How does a binder grip a helical surface where greasy leucines and isoleucines sit among acidic side chains? Covering the former sheds water favorably, while burying the latter without a partner is costly. That is the problem posed by this site on an archaeal ArnR1-like winged helix-turn-helix domain-containing protein.

Target sequence: MARRTRLEVLSSILEICSGEGASKTRIVYQINLNFKNAGAYLKWLTDKGYLVKEGKMHKITPAGKEMLLDLKEICSILNIEEH

The binder is a nanobody, starting from this sequence: QVQLVESGGGLVQPGGSLRLSCAASGFTDNRYSDTWVRQAPGKGPEWIATILHSGVIIYADSTKGRFTISRDNAKNTLYLQMTSLKPEDTALYYCARSERVLRARLAYDYRGPGTQVTVSS

A model of the two together, with the target as the first chain:
């Protein structure tokens, strides 16, 4: 049964994009995400200012780091101990 | 002392609507994220929707389009408007709040006791 919530997917993408950043291809591969769904997530995160795109690399912003903390805390409240 | 109290549950027929409320009291900081969760008998908790402290709203796929989360800051109350209810929506619904104390950078996790929603034909 598919149990990966939108919260968990967003958290994973932001985590992968920490530090040096990540390409869409790396994100798709590392979290086993559908290619079209990955595009939608990345567009949403970039539009909201949580990521910036420099060339093919997506890098987390200060706002994105705050979002990542919020997402991890919400997952903790839900007792989702998967990451 | 901090408290979250849900209300508005009850017995409703399929296709019906309910509005759940979560009254918050005792909180002293306004940097918080609010979440609705439900838990059916014999199942794990299911995330429904979240309003982040920024005001950004995220919905779960299972109830998207039928359930709407909102917050009235003047009343310090969180809401869940549910429509087109199905028997599968039968569960204990509870709210949760994650509060950040900006000066101390601590997060506090709070949950209410929940309100029962029963959808039966």
């Amino acid at each position: 049964m598919a149990r990966r919530t939108r919260l968990e997917v967003l958290s994973s993408i932001l985590e992968i994009c920490s530090g040096e950043g990540a390409s869409k291809t790396r994100i798709v591969y590392q979290i086993n995400l559908n290619f079209k769904n990955a595009g939608a997530y990345l567009k949403w995160l970039t539009d909201k200012g949580y990521l910036v795109k420099e060339g093919k690399m997506h890098k987390i912003t200060p706002a994105g780091k705050e979002m990542l903390l919020d997402l991890k805390e919400i997952c903790s409240i839900l007792n989702i101990e998967e990451h | 002392q901090v408290q979250l109290v849900e209300s508005g549950g009850g017995l409703v027929q399929p296709g019906g609507s309910l509005r759940l409320s979560c009254a918050a009291s005792g909180f002293t900081d306004n940097r918080y994220s609010d979440t609705w969760v439900r838990q059916a008998p014999g199942k794990g908790p299911e995330w429904i929707a979240t309003i982040l402290h920024s005001g950004v709203i995220i919905y779960a796929d299972s109830t998207k389009g039928r359930f709407t989360i909102s917050r009235d800051n003047a009343k310090n109350t969180l809401y869940l408007q549910m429509t087109s209810l199905k028997p599968e929506d039968t569960a204990l619904y509870y709210c949760a709040r994650s509060e950040r104390v900006l000066r101390a950078r601590l997060a506090y996790d709070y949950r209410g006791p929940g309100t029962q929603v029963t959808v039966s034909s």

All structures and binding effects here are computed, not measured. Residues are numbered sequentially along each chain, not by an antibody scheme. Each step edits the reference, meaning the best design so far, and is compared with it.

## Step 1: L52N/Y59W

In the binder's CDR2 loop, L52 rests against target M67, and Y59 makes a backbone hydrogen bond to target R6. What happens when both change?

Result: Predicted affinity is far lower, with no reliable bound arrangement. A polar asparagine may suit the methionine poorly, though the two edits are not separated.

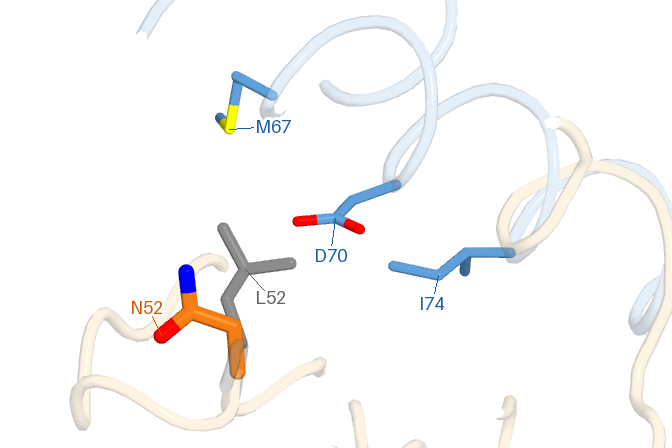
L52N overlaid on the reference pose near target M67, D70 and I74, with the old side chain gray, the new one orange and target residues blue. These views use one predicted model apiece and draw its polar contacts as dashes; some don't hold up in repeat predictions, and the text doesn't count them.

## Step 2: T35D/Y108H

Binder T35 contacts target L78, while binder Y108 grazes target E73. How do aspartate and histidine compare?

Result: The variant is predicted to bind far more weakly and cannot be placed with confidence. A charge beside the leucine is one possible cause.

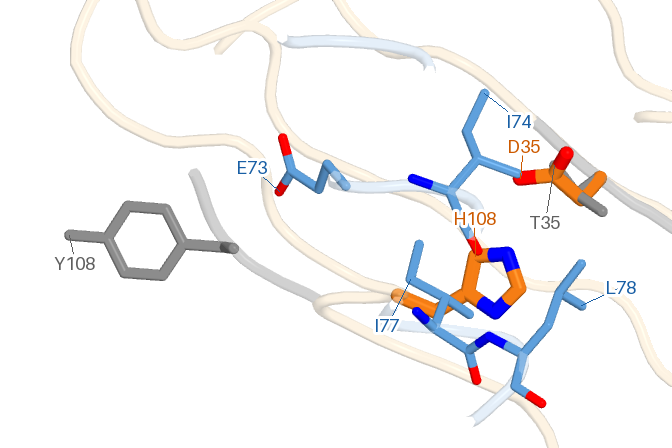
T35D/Y108H overlaid on the reference pose, with target E73, I74, I77 and L78.

## Step 3: A107I

In the binder's CDR3, A107 lies against target E73. Does a larger, branched side chain matter here?

Result: Predicted affinity is about the same, so alanine stays. Isoleucine meets the same glutamate and finds no new partner.

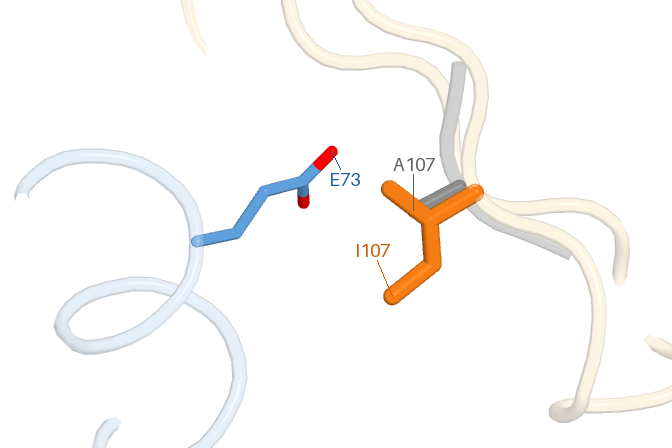
A107I beside target E73.

## Step 4: H53K

Binder H53 hydrogen-bonds to target D70. What if lysine faces that acid instead?

Result: Predicted affinity is lower, and the binding geometry becomes uncertain. Despite its complementary charge, a long, flexible lysine may not reproduce the histidine's hydrogen bond.

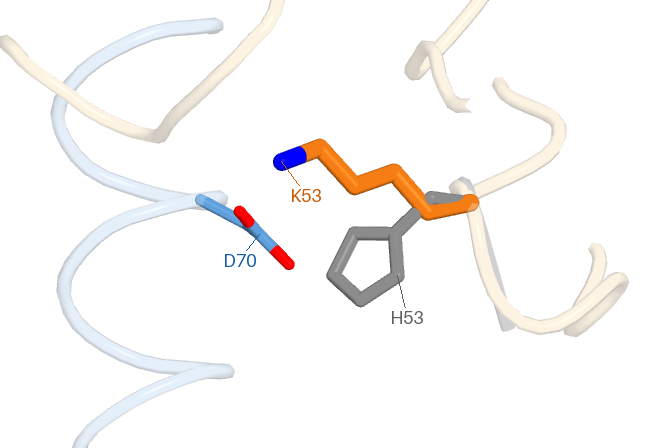
H53K overlaid on the reference pose near target D70.

## Step 5: I58L/R97G

Binder I58 touches target R6 and L7, whereas binder R97 has no consistent target partner. What do leucine and glycine do?

Result: Predicted binding is essentially unchanged, and neither edit is kept. L58 touches target L7 and L10, and G97 makes no steady contact. Elsewhere, binder P45 meets target E81 while binder R100 loses its salt bridge to target E66, among shifts that may cancel out.

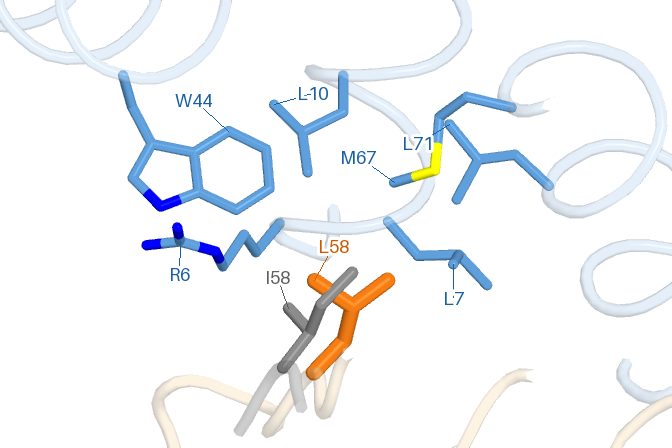
I58L among target R6, L7, L10 and W44.

## Step 6: H53L/I58E

What follows from changing both binder H53, the partner of target D70, and binder I58, next to target R6 and L7?

Result: The model predicts much weaker binding and gives no dependable pose. Leucine cannot make the side-chain hydrogen bond, and glutamate brings charge to a partly greasy patch. Either could be responsible.

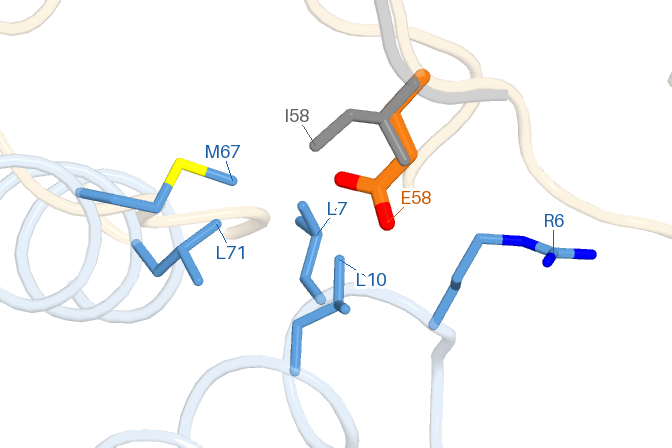
I58E overlaid on the reference pose near target R6, L7 and L10.

## Step 7: T35D

What does aspartate alone do in place of binder T35, the neighbor of target L78?

Result: Predicted affinity is far lower, without a trustworthy pose. This edit is enough to account for step 2, probably because burying a carboxylate against hydrophobic residues is expensive.

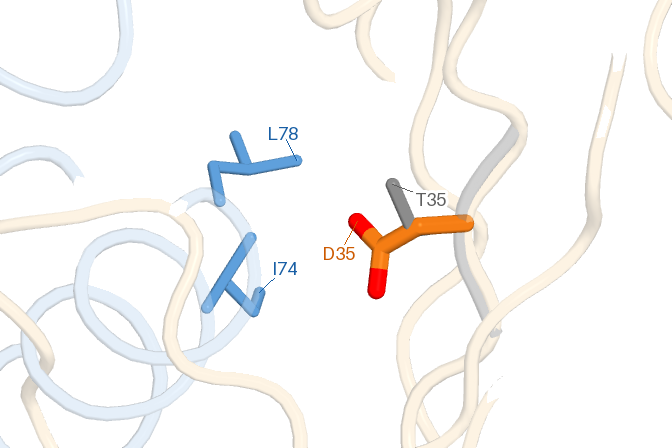
T35D overlaid on the reference pose, with target I74 and L78.

## Step 8: A107R

Binder A107 touches the acidic target E73. Does a positive charge make a difference?

Result: Predicted affinity holds level, and the reference stands. Arginine only brushes E73, forming no salt bridge, and binder S98 loses its hydrogen bond to that residue.

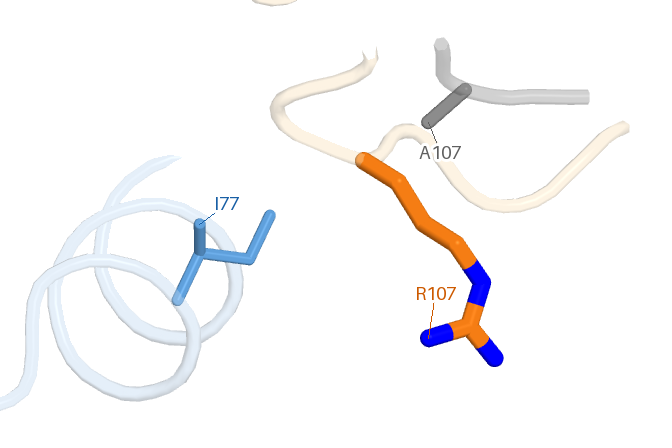
A107R near target I77, with the old binder overlaid on the new pose.

## Step 9: D109Y

Binder D109 leans on target I77, close to the like charge of target E73. How does tyrosine fare?

Result: This variant is predicted to bind more tightly and becomes the reference. Y109 keeps the I77 contact and hydrogen-bonds to target E81, although binder R111 loses its bond to the I77 backbone. Relief of repulsion and the new polar contact probably both help.

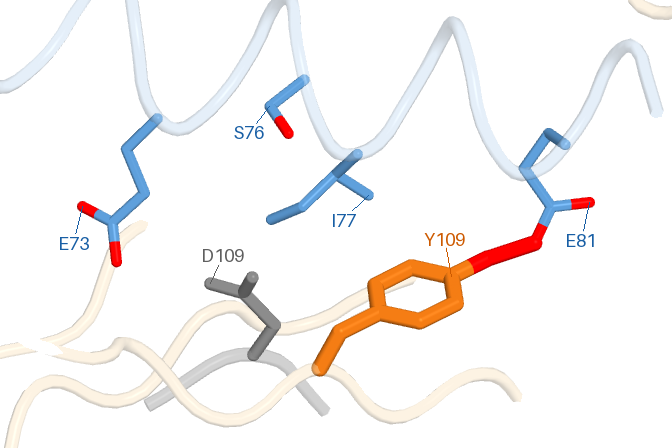
D109Y with target E73, S76, I77 and E81.

## Step 10: A107I

Binder A107 still contacts target E73. Does isoleucine behave differently with Y109 nearby?

Result: Predicted binding is much the same, so the edit is set aside. Its only partner is again E73.

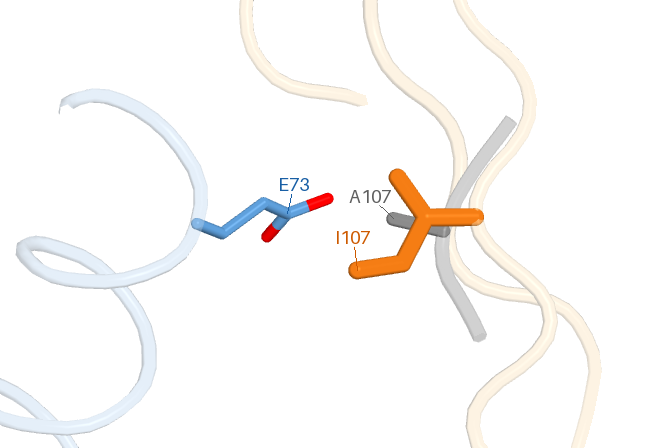
A107I next to target E73.

## Step 11: R31W/T35R

In the current reference, binder R31 forms a salt bridge with target E66, and binder T35 just reaches target I74. What do these CDR1 edits bring?

Result: Predicted affinity is far lower. W31 lies on target D70 with the salt bridge gone, while R35 only skims target I74, I77, L78 and E81. Either the lost pairing or a bulky charge on greasy surface could explain this.

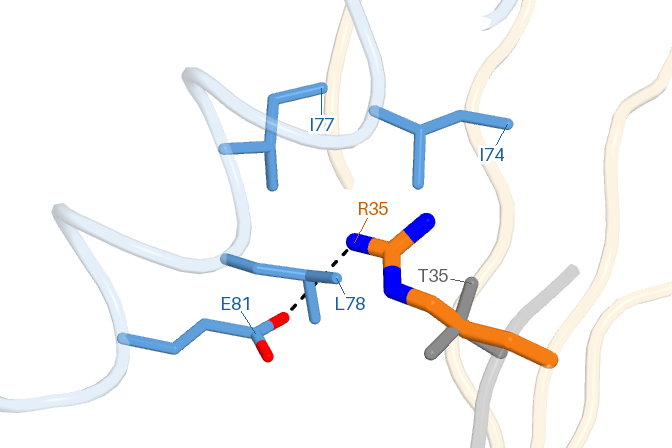
T35R with target I74, I77, L78 and E81.

## Step 12: A107I/Y108F

Binder A107 meets target E73, and binder Y108 now lacks a steady contact. What if they change together?

Result: No real change in affinity is predicted, and the reference remains. I107 still meets E73, while F108 finds no lasting partner.

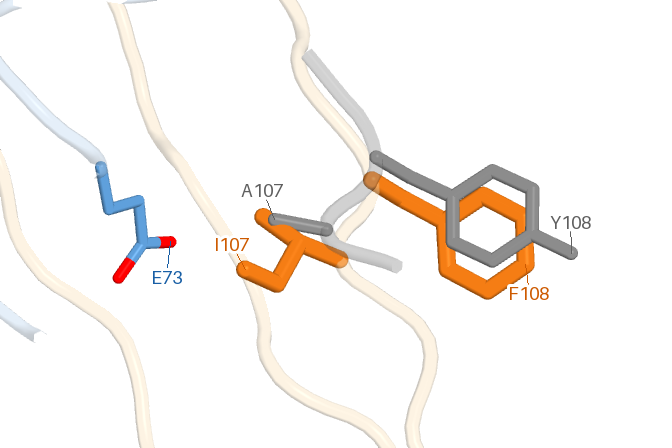
A107I/Y108F near target E73.

## Step 13: V56W

Binder V56 sits against target W44. What happens when one tryptophan faces another?

Result: The variant is predicted to bind far more weakly, and its placement is unreliable. A space that suits valine may be too small for the double ring.

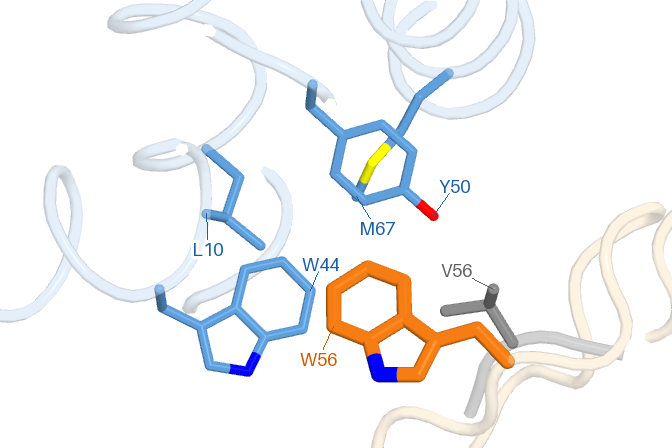
V56W with target L10, W44, Y50 and M67.

## Step 14: S98V/A107I

Binder S98 and A107 both touch target E73, the serine also through a hydrogen bond. How do two branched hydrocarbons compare?

Result: Predicted affinity is higher, and both edits enter the reference. V98 gives up the hydrogen bond but contacts target E73, I74 and I77, while I107 stays on E73. Since A107I alone made no difference in step 10, valine's broader packing probably drives the gain.

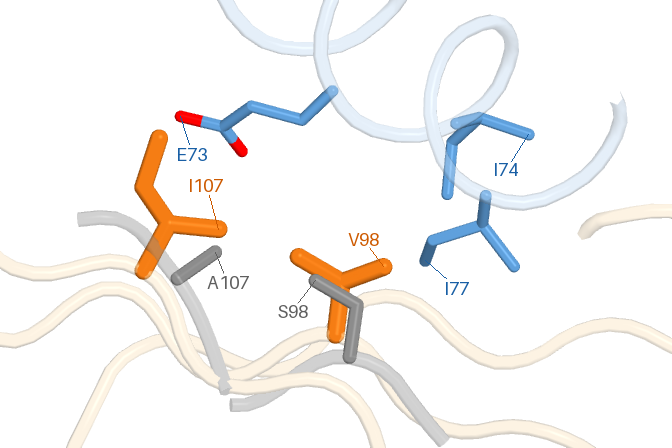
S98V/A107I with target E73, I74 and I77.

## Step 15: R103S/Y108F

Neither R103 nor Y108 of the binder consistently touches the target. Does editing them matter?

Result: Predicted affinity barely moves, and neither edit is adopted. The new side chains likewise have no steady target partners.

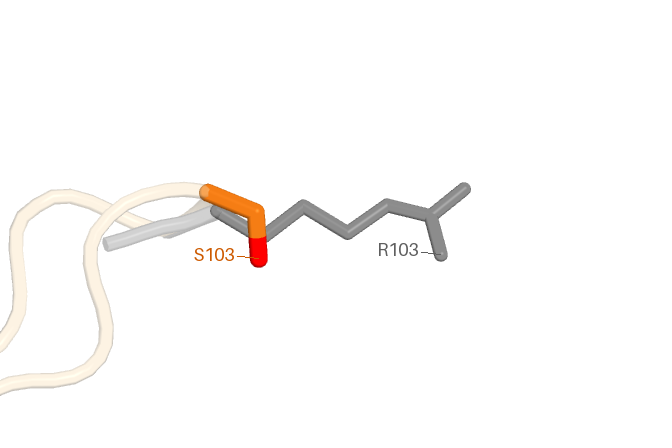
R103S, with no target residue close enough to draw.

## Step 16: V56I/Y109F

Binder V56 contacts target W44, while binder Y109 lies on target I77 and E81, hydrogen-bonding to the latter. What comes of adding a carbon to one and removing a hydroxyl from the other?

Result: Weaker binding is predicted. I56 reaches target Y50 as well as W44, but F109 retains only I77, and binder R100 loses a salt bridge to target E73. The missing hydroxyl is a plausible cause, though neither edit is tested alone.

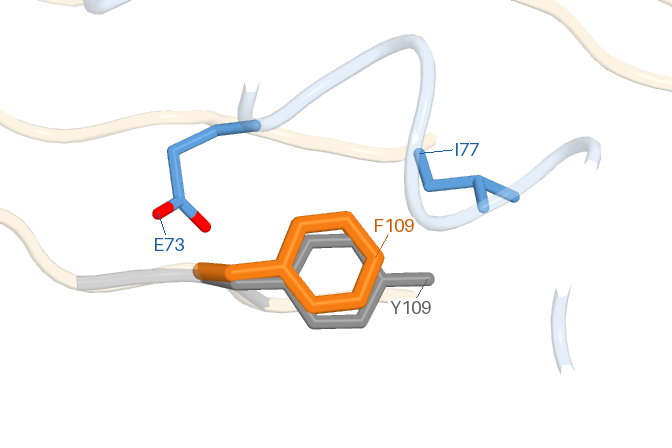
Y109F near target E73 and I77, with the old binder overlaid on the new pose.

## Step 17: V56Y/R100Y

Binder V56 adjoins target W44, and binder R100 forms salt bridges with target E66, D70 and E73. What if both become tyrosine?

Result: Predicted affinity is much lower, with no well-defined complex. Tyrosine cannot replace those salt bridges, and a ring at 56 may crowd the site, as suspected in step 13.

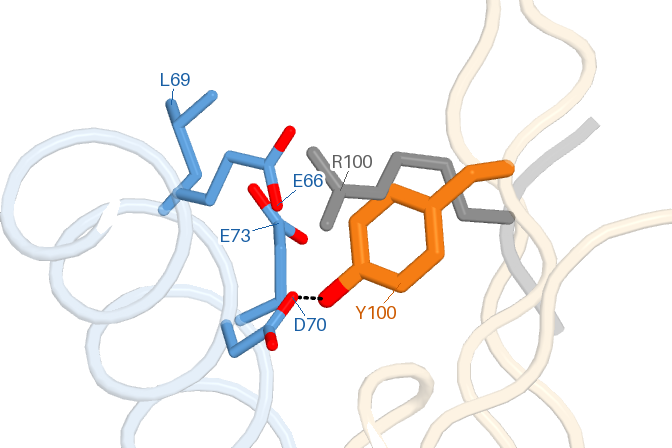
R100Y with target E66, L69, D70 and E73.

## Step 18: L52F

Binder L52 touches target M67. What does an aromatic ring do here?

Result: The variant is predicted to bind far more tightly and becomes the reference. F52 spans target M67, D70, L71 and I74, and binder I58 gains target W44. The ring appears to fill space that leucine leaves open, outweighing the loss of binder R100's salt bridge to target E66.

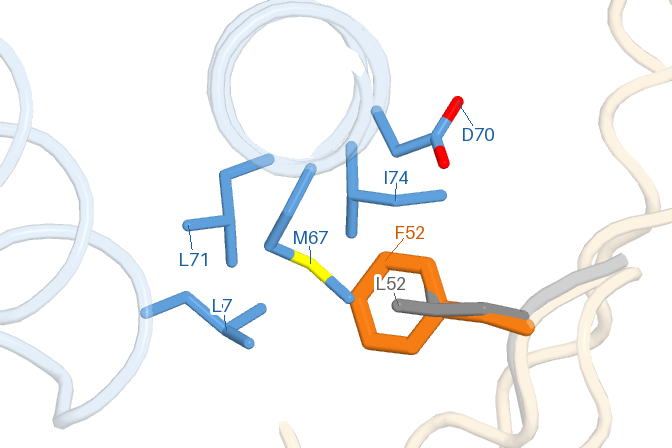
L52F among target L7, M67, D70, L71 and I74.

## Step 19: T35Y/Y59W

Binder T35 lightly touches target I74, and binder Y59 has its backbone hydrogen bond to target R6. How do larger side chains fare?

Result: Predicted affinity is lower, so neither is kept. Y35 contacts target I74 and L78, and W59 preserves the backbone bond. However, binder W47, T50 and Y94 lose packing against target R6, I74 and E81, respectively, suggesting that the added bulk unsettles the fit.

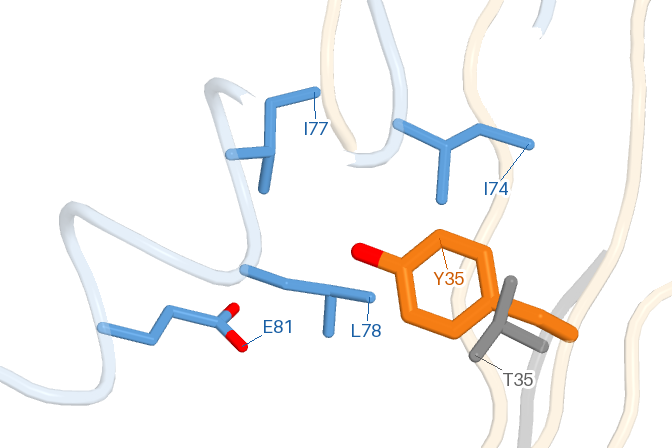
T35Y with target I74, I77, L78 and E81.

## What the predictions favor

The best design overall carries L52F/S98V/A107I/D109Y. It has a confidently modelled interface and is predicted to bind far more tightly than the start.

Its sequence: QVQLVESGGGLVQPGGSLRLSCAASGFTDNRYSDTWVRQAPGKGPEWIATIFHSGVIIYADSTKGRFTISRDNAKNTLYLQMTSLKPEDTALYYCARVERVLRARLIYYYRGPGTQVTVSS

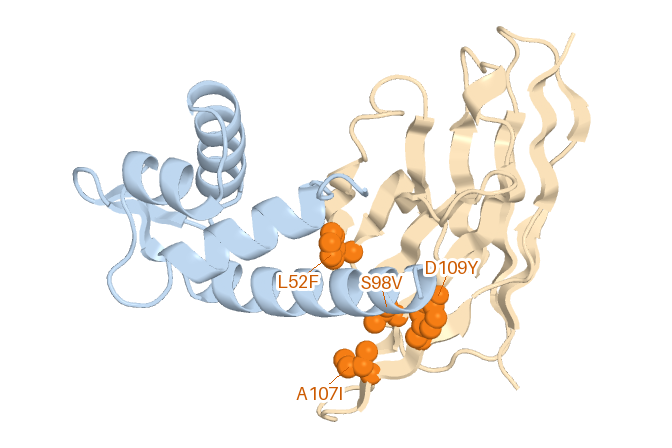
The final complex, with the target pale blue, the binder pale orange and side chains that differ from the start as orange spheres.

The predictions favor hydrophobic cover for the target's M67, L71, I74 and I77, supplied by phenylalanine at binder position 52 and probably by valine at 98. Binder W47, V56 and I58 extend that cover to target L7, L10, W44 and L78.

The target's charges are met by well-placed polar partners: binder H53 for target D70, binder R100 for target D70 and E73, binder Y94, Y109 and R111 for target E81, and binder D61 for target R6. Binder positions 103, 107 and 108 appear more tolerant.

In the binder, the predictions argue against aspartate at 35 or 109, lysine at 53 and tryptophan at 56. Paired edits also suggest, less firmly, keeping 35 small, 52 and 58 nonpolar, and 100 positively charged.